# Minibinder variants against a Thermotogae NADH dehydrogenase

A helical histidine, flanked by a threonine and an isoleucine on the protein surface, marked the site on NADH dehydrogenase from Thermotogae where this 94-residue minibinder was modelled. Every structure was a prediction, and every binding outcome was computed from those models rather than measured.

Target sequence, possibly a single domain of the enzyme: MSKVKVEICVGTTCHIMGSYALVDTLESLPSWIKEKIDYKLSPCFDVCHGHMKPPIVKVEGQYYENMTPDDLKRVIMEILERGDKI

Starting binder: SLIVKVPLTNFIITLEAFVEGGKLKVFFSIRNKTGRHSLPDQIYKGKSSKALKALDRYIKNLYKNSKSKISFKDFKKLRRIHLRELKKYVKMIN

Backbone model:
Amino acid sequence: MSKVKVEICVGTTCHIMGSYALVDTLESLPSWIKEKIDYKLSPCFDVCHGHMKPPIVKVEGQYYENMTPDDLKRVIMEILERGDKI
Amino acid sequence: SLIVKVPLTNFIITLEAFVEGGKLKVFFSIRNKTGRHSLPDQIYKGKSSKALKALDRYIKNLYKNSKSKISFKDFKKLRRIHLRELKKYVKMIN
Repeated sequence: MSKVKVEICVGTTCHIMGSYALVDTLESLPSWIKEKIDYKLSPCFDVCHGHMKPPIVKVEGQYYENMTPDDLKRVIMEILERGDKI
Repeated sequence: SLIVKVPLTNFIITLEAFVEGGKLKVFFSIRNKTGRHSLPDQIYKGKSSKALKALDRYIKNLYKNSKSKISFKDFKKLRRIHLRELKKYVKMIN
């Protein structure tokens, strides 16, 4: 039971900079992809106050900065392909 | 506990502060005008004597990272009100 773990920052700065568009992106994915994703909303990570540019997403333990909807889709699909989950 | 809501042009930003386990905790959260809410950020946990400096640093950083969405006028309003109210609260609990 190995889903791709996604944490979307919806803390103060990330919210201001559009993190909920990333949530909408995940919810818009086809159901056969969504069933392979386990996501949750998160308050600010430690990195959100430092050097990384919001919005920030954590995917399989890795932080990604300045995320757009297209960036998020690309990261998820690359992980699913590499893991033979698609 | 302290709860302070500051309405800005496009957002409402809430500061919440309370003492737990002998430490002052301070949280920020935000709502846009359409109602979507952030999760609270813990911006400080520690001695009450250091909370104002931590809050000021956080608000300045928030502005730095969100200038395209928060005007300088809104930043000044936010900073003025939240520092004032947290200062009053820190005096009250000491």

Each round mutated the reference, meaning the best design so far, and was judged against it.

## The fourth strand and the helix

Round 1 made D41S in the binder's fourth strand. The aspartate had rested against target G11 and C44, hydrogen bonding to T12 and to the backbones of T12 and C44. The variant ranked worse. It could not be placed reliably on the target, perhaps because serine lacks the reach and paired acceptor oxygens of a carboxylate.

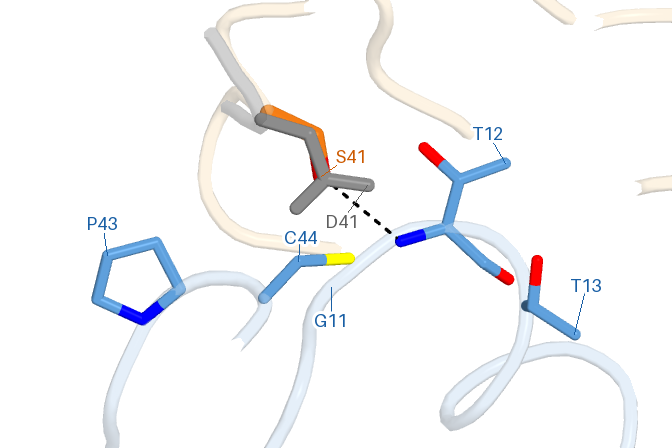
D41S, with the old side chain in gray, the new one in orange, and target G11, T12, T13, P43 and C44 in blue. Only one of the repeated predictions is pictured each time, with dashes for its possible hydrogen bonds; the discussion ignores those that don't recur across predictions.

Round 2 introduced N32D/S66A. Binder N32, in the third strand, had touched target H15, while helical S66 had touched target I16 and M17. The pair was predicted to strengthen binding and became the reference. Both residues kept their partners, although binder D41 lost target G11 and C44, and binder L39 lost target L41. Alanine may suit nonpolar neighbours better than serine, and aspartate may complement histidine, but neither mutation was tested alone.

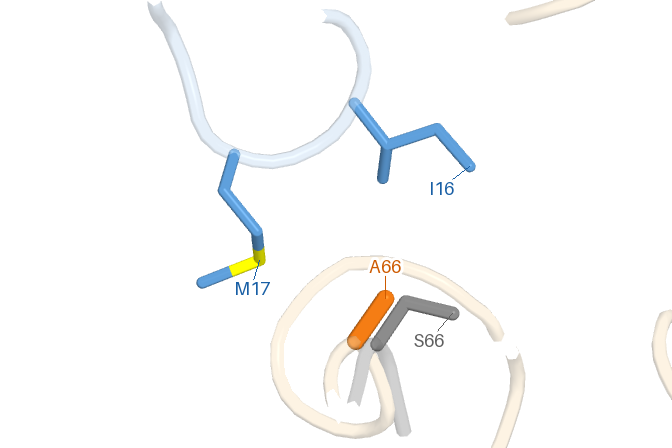
S66A beside target I16 and M17.

Round 3 changed the same positions with D32E/A66G, replacing side chains that met target H15 and the I16 and M17 patch, respectively. This design ranked far worse. No dependable pose emerged. Glycine may have loosened the helix, or glutamate may have been too long.

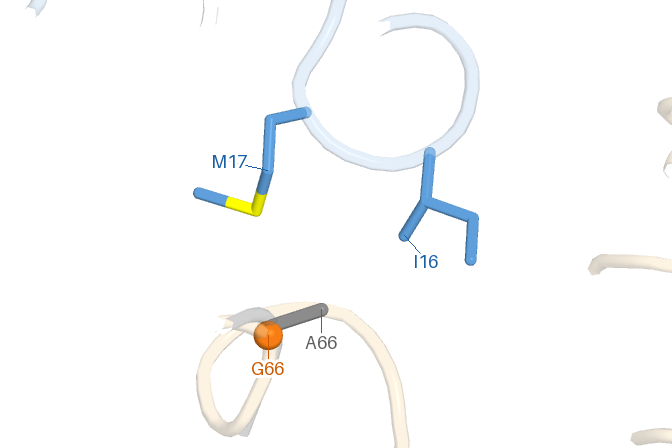
A66G near target I16 and M17, with the variant laid onto the earlier design's pose.

In round 4, D41V replaced the aspartate that hydrogen bonded to target T12 and its backbone. Predicted binding weakened. Valine lay against target G11 and C44, and binder F28 lost a backbone hydrogen bond to target T12. Nonpolar contact apparently could not substitute for the aspartate's bonds.

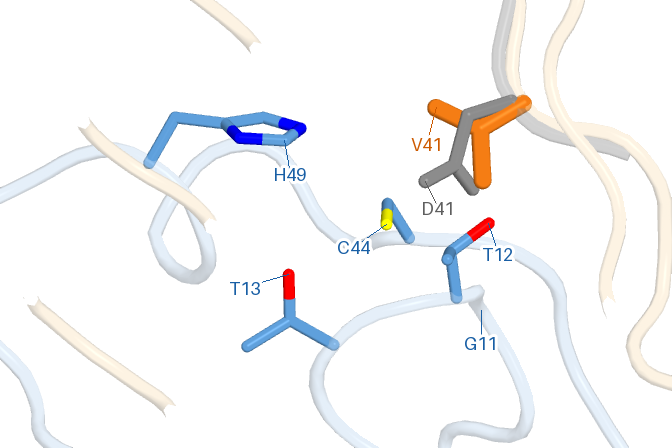
D41V among target G11, T12, T13, C44 and H49.

## The central loop and neighbouring contacts

Round 5 tested L39M/A66W. Binder L39 had paired its backbone with target V10 and nestled against V10, S42 and P43; binder A66 had met target I16 and M17. The variant was predicted to bind more weakly. Methionine added target L41 and tryptophan added target T12 and T13, while binder I70 lost target I16. The large ring may have crowded that patch, though the two effects could not be separated.

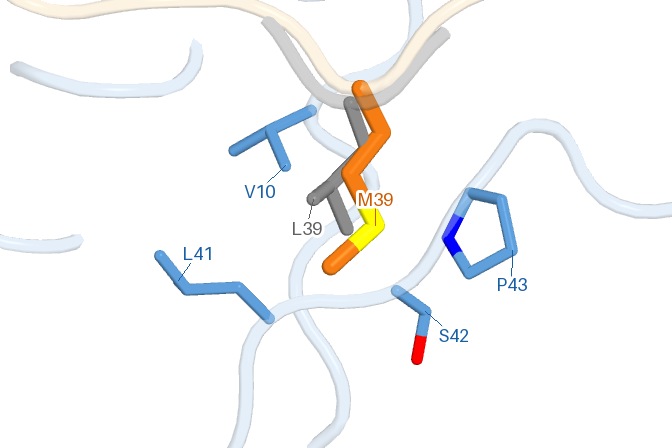
L39M beside target V10, L41, S42 and P43.

Round 6 made S38F/L39V in the binder loop, where serine had touched target G11 and H15, and leucine target V10, S42 and P43. The ranking hardly moved, and the reference stayed. Phenylalanine covered target V10, L41, S42 and P43, while valine only grazed P43 and lost the backbone pairing. One hydrophobic residue seemed to take over from its neighbour.

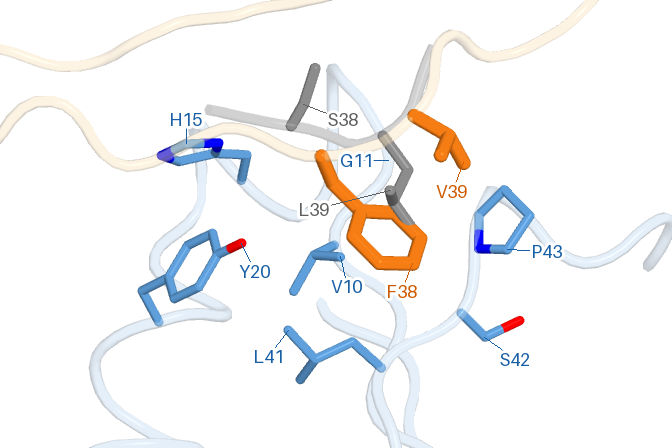
S38F/L39V with target V10, G11, H15, Y20, L41, S42 and P43.

Round 7, D41T/L62T, altered the aspartate bonded to target T12 and a helical leucine touching target I16. It ranked worse. The model gave no trustworthy placement, so lost hydrogen bonds and reduced hydrophobic cover both remained possible causes.

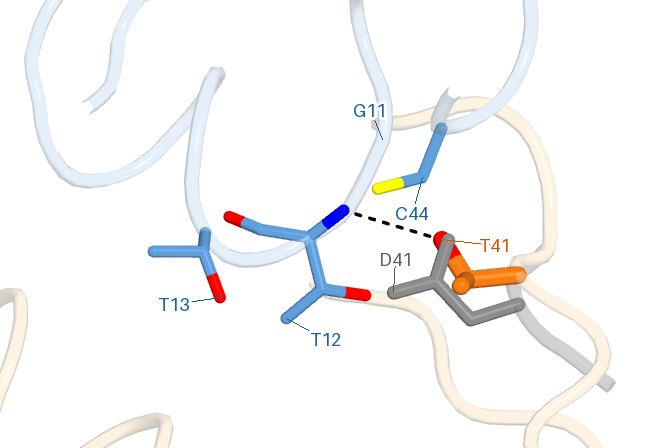
D41T near target G11, T12, T13 and C44.

Round 8 introduced R36I. This loop arginine had leaned on target Y20, formed a salt bridge with D24 and made a backbone hydrogen bond to H15. Predicted binding was essentially unchanged, and the mutation was not kept. Isoleucine preserved the backbone bond and touched target H15 and Y20, suggesting that the salt bridge was replaceable.

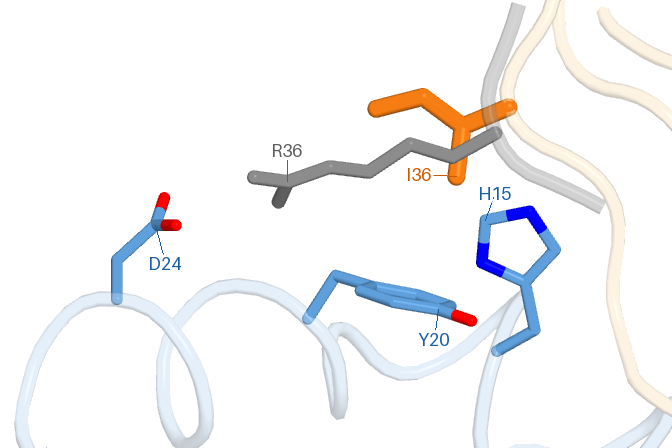
R36I beside target H15, Y20 and D24.

## Around target T12 and I16

In round 9, D41A removed the binder carboxylate bonded to target T12. The mutation was predicted to weaken binding. The pose was uncertain, but a methyl group cannot accept hydrogen bonds, which probably contributed.

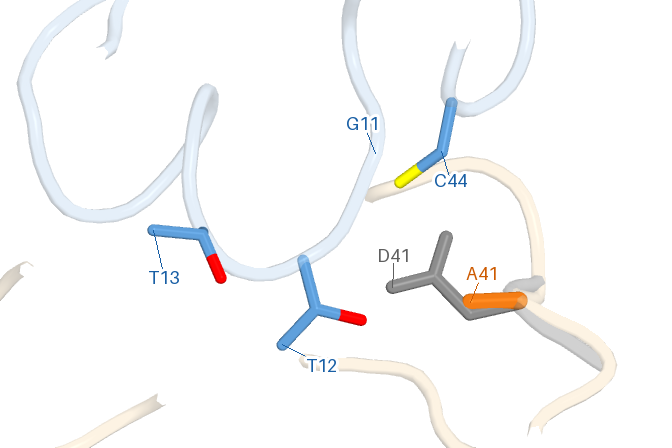
D41A near target G11, T12, T13 and C44.

Round 10 placed K69W in the loop after the binder's helix, where lysine had lain against target I16 and M17. The result ranked far worse. No reliable complex was obtained. A rigid indole may not fit where lysine's slender, flexible chain did.

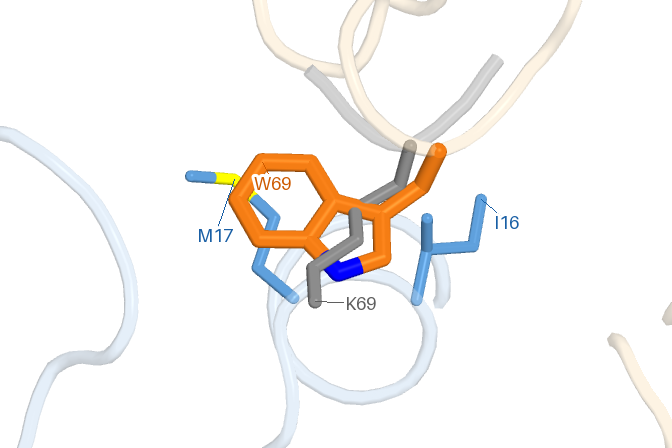
K69W beside target I16 and M17.

Round 11 tried D41H at the position hydrogen bonded to target T12. The design was predicted to bind more weakly. Histidine touched target C44 and bonded to target D46 instead, and binder D32 gained a bond to target H15. These new interactions apparently did not repay the loss at T12.

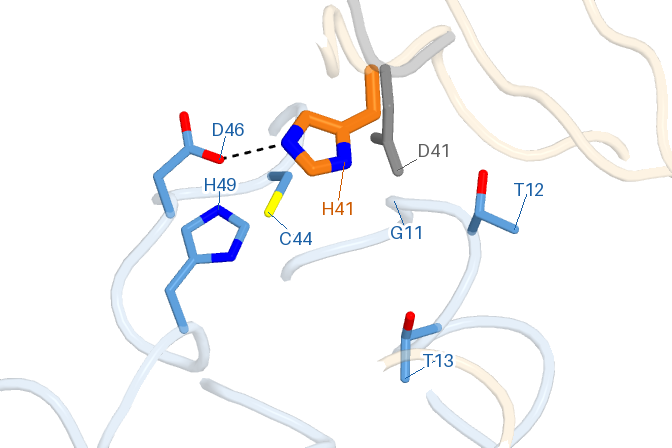
D41H among target G11, T12, T13, C44, D46 and H49.

Round 12 used I70V to shorten a binder loop residue touching target I16. It ranked level with the reference and was set aside. Valine still reached target I16, so the extra carbon seemed dispensable.

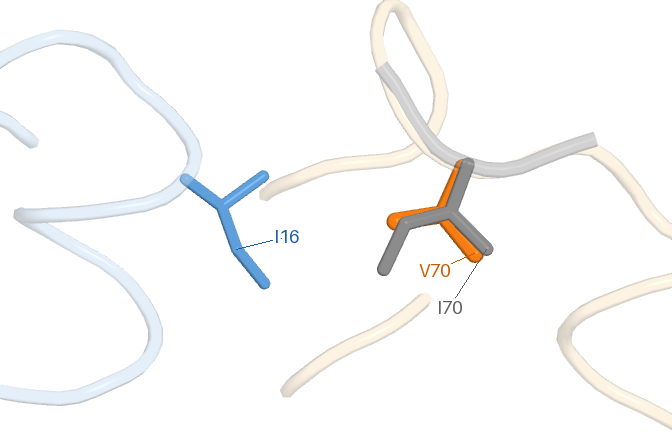
I70V next to target I16.

Round 13, K69Y, replaced the lysine lying along target I16 and M17. Weaker binding was predicted. Tyrosine touched both residues, but binder A66 lost both and binder I70 lost I16. The ring probably displaced its neighbours, a problem of bulk that would also fit the tryptophan result.

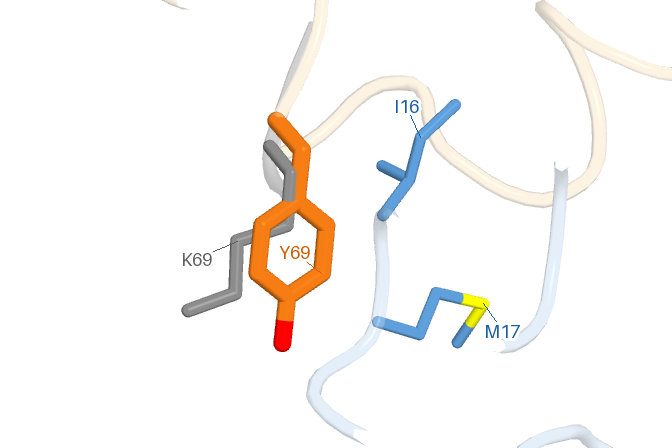
K69Y beside target I16 and M17.

## The strands and their connecting loop

Round 14 made F28M in the binder's third strand, where phenylalanine had contributed a backbone hydrogen bond to target T12. The variant ranked better and became the reference. Methionine kept that bond and also settled against T12, plausibly because its flexible chain could follow the surface.

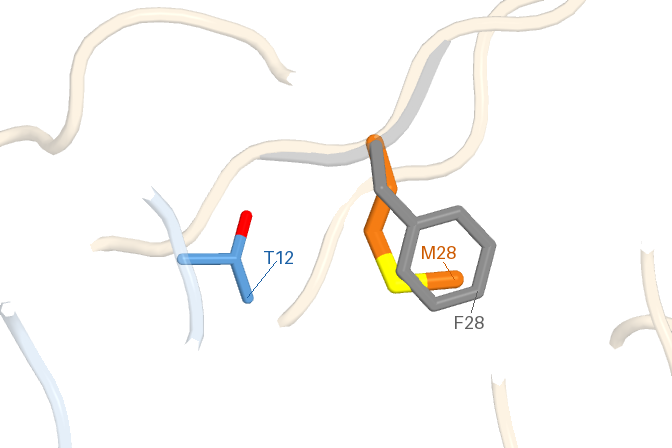
F28M next to target T12.

Round 15 tested D41Y, with the aspartate now touching target G11 as well as bonding to T12. This was predicted to weaken binding greatly. No pose could be trusted. Tyrosine likely combined the loss of the carboxylate with too much bulk.

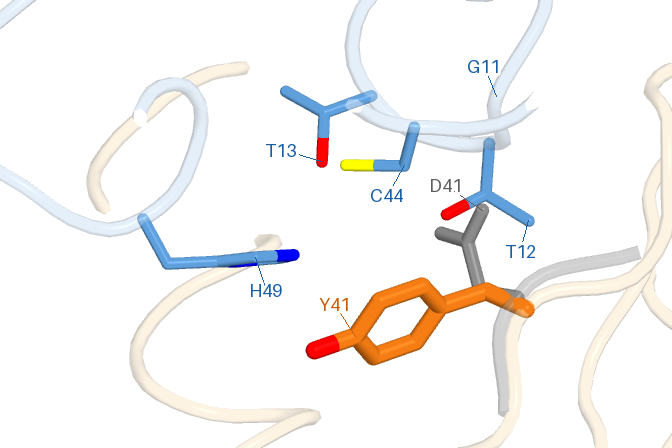
D41Y among target G11, T12, T13, C44 and H49.

In round 16, H37E changed a binder loop residue that made a backbone hydrogen bond to target Y20. The ranking stayed about the same, so histidine was retained. Glutamate made the same bond, consistent with a contact that depended little on the side chain.

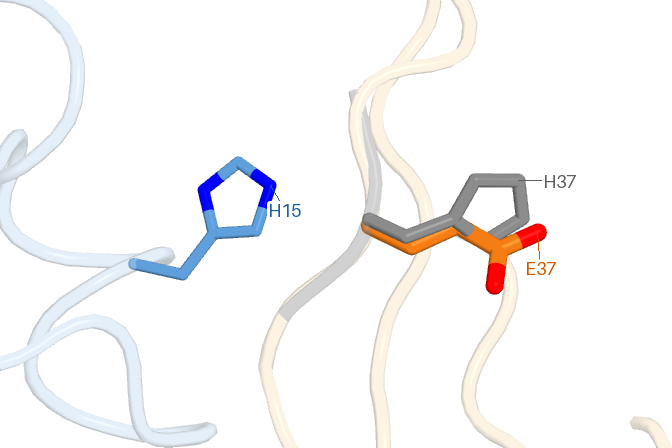
H37E shown with target H15.

Round 17 introduced I30S in the third strand, where isoleucine had pressed against target T12, H15 and I16. The design was predicted to bind far more tightly and became the reference. Serine hydrogen bonded to target H15, as binder D32 now did too. Meanwhile, binder M28, S38 and A66 lost their packing against target T12, G11 and I16, respectively. Giving the histidine a small polar partner apparently outweighed those losses.

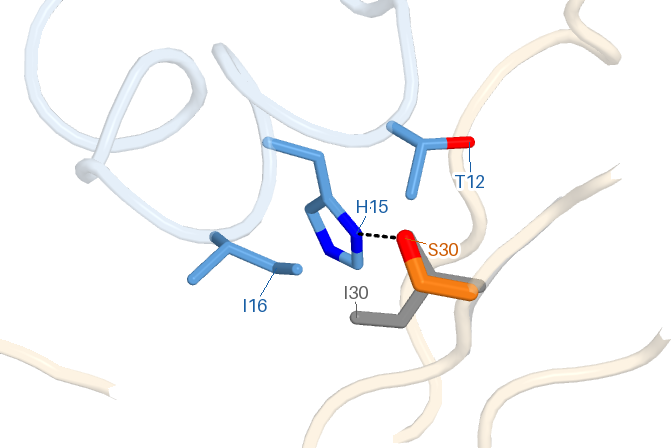
I30S beside target T12, H15 and I16.

## The whole interface

The best design carried F28M/I30S/N32D/S66A. It ranked far better than the start, and its interface was predicted with confidence.

Final binder: SLIVKVPLTNFIITLEAFVEGGKLKVFMSSRDKTGRHSLPDQIYKGKSSKALKALDRYIKNLYKNAKSKISFKDFKKLRRIHLRELKKYVKMIN

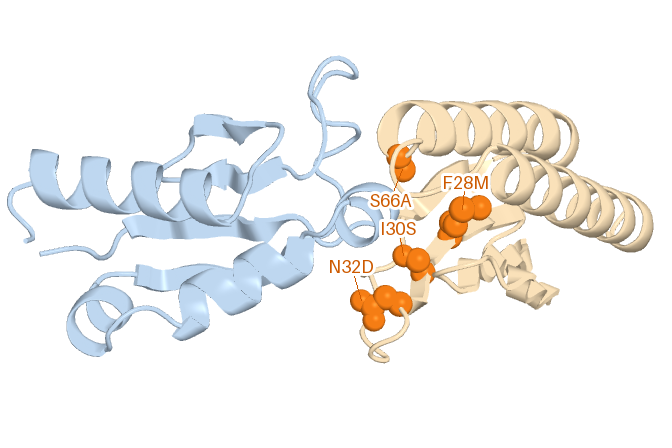
The final complex, with the target in pale blue, the binder in pale orange, and side chains that differ from the start as orange spheres.

The predictions favored well-placed polar partners for target H15 and T12. That meant a small hydrogen-bonding serine at binder position 30 and an aspartate at 41, where every replacement tried ranked lower. Flexible methionine was preferred to phenylalanine at 28. Aspartate at 32 and alanine at 66 were favored as a pair, with their separate contributions unresolved.

Around target I16 and M17, the favored designs kept a close-fitting cover of binder F11, L62, A66, K69 and I70, with valine tolerated at 70. Binder positions 36 and 37 accepted other side chains while keeping their backbone bonds, and the patch around target V10 and P43 seemed to accept a large hydrophobic residue from either 38 or 39. The predictions argued against replacing the carboxylate at 41 or putting aromatic rings at 69. They also disfavored glycine and tryptophan at 66, though less certainly, since each came with another mutation.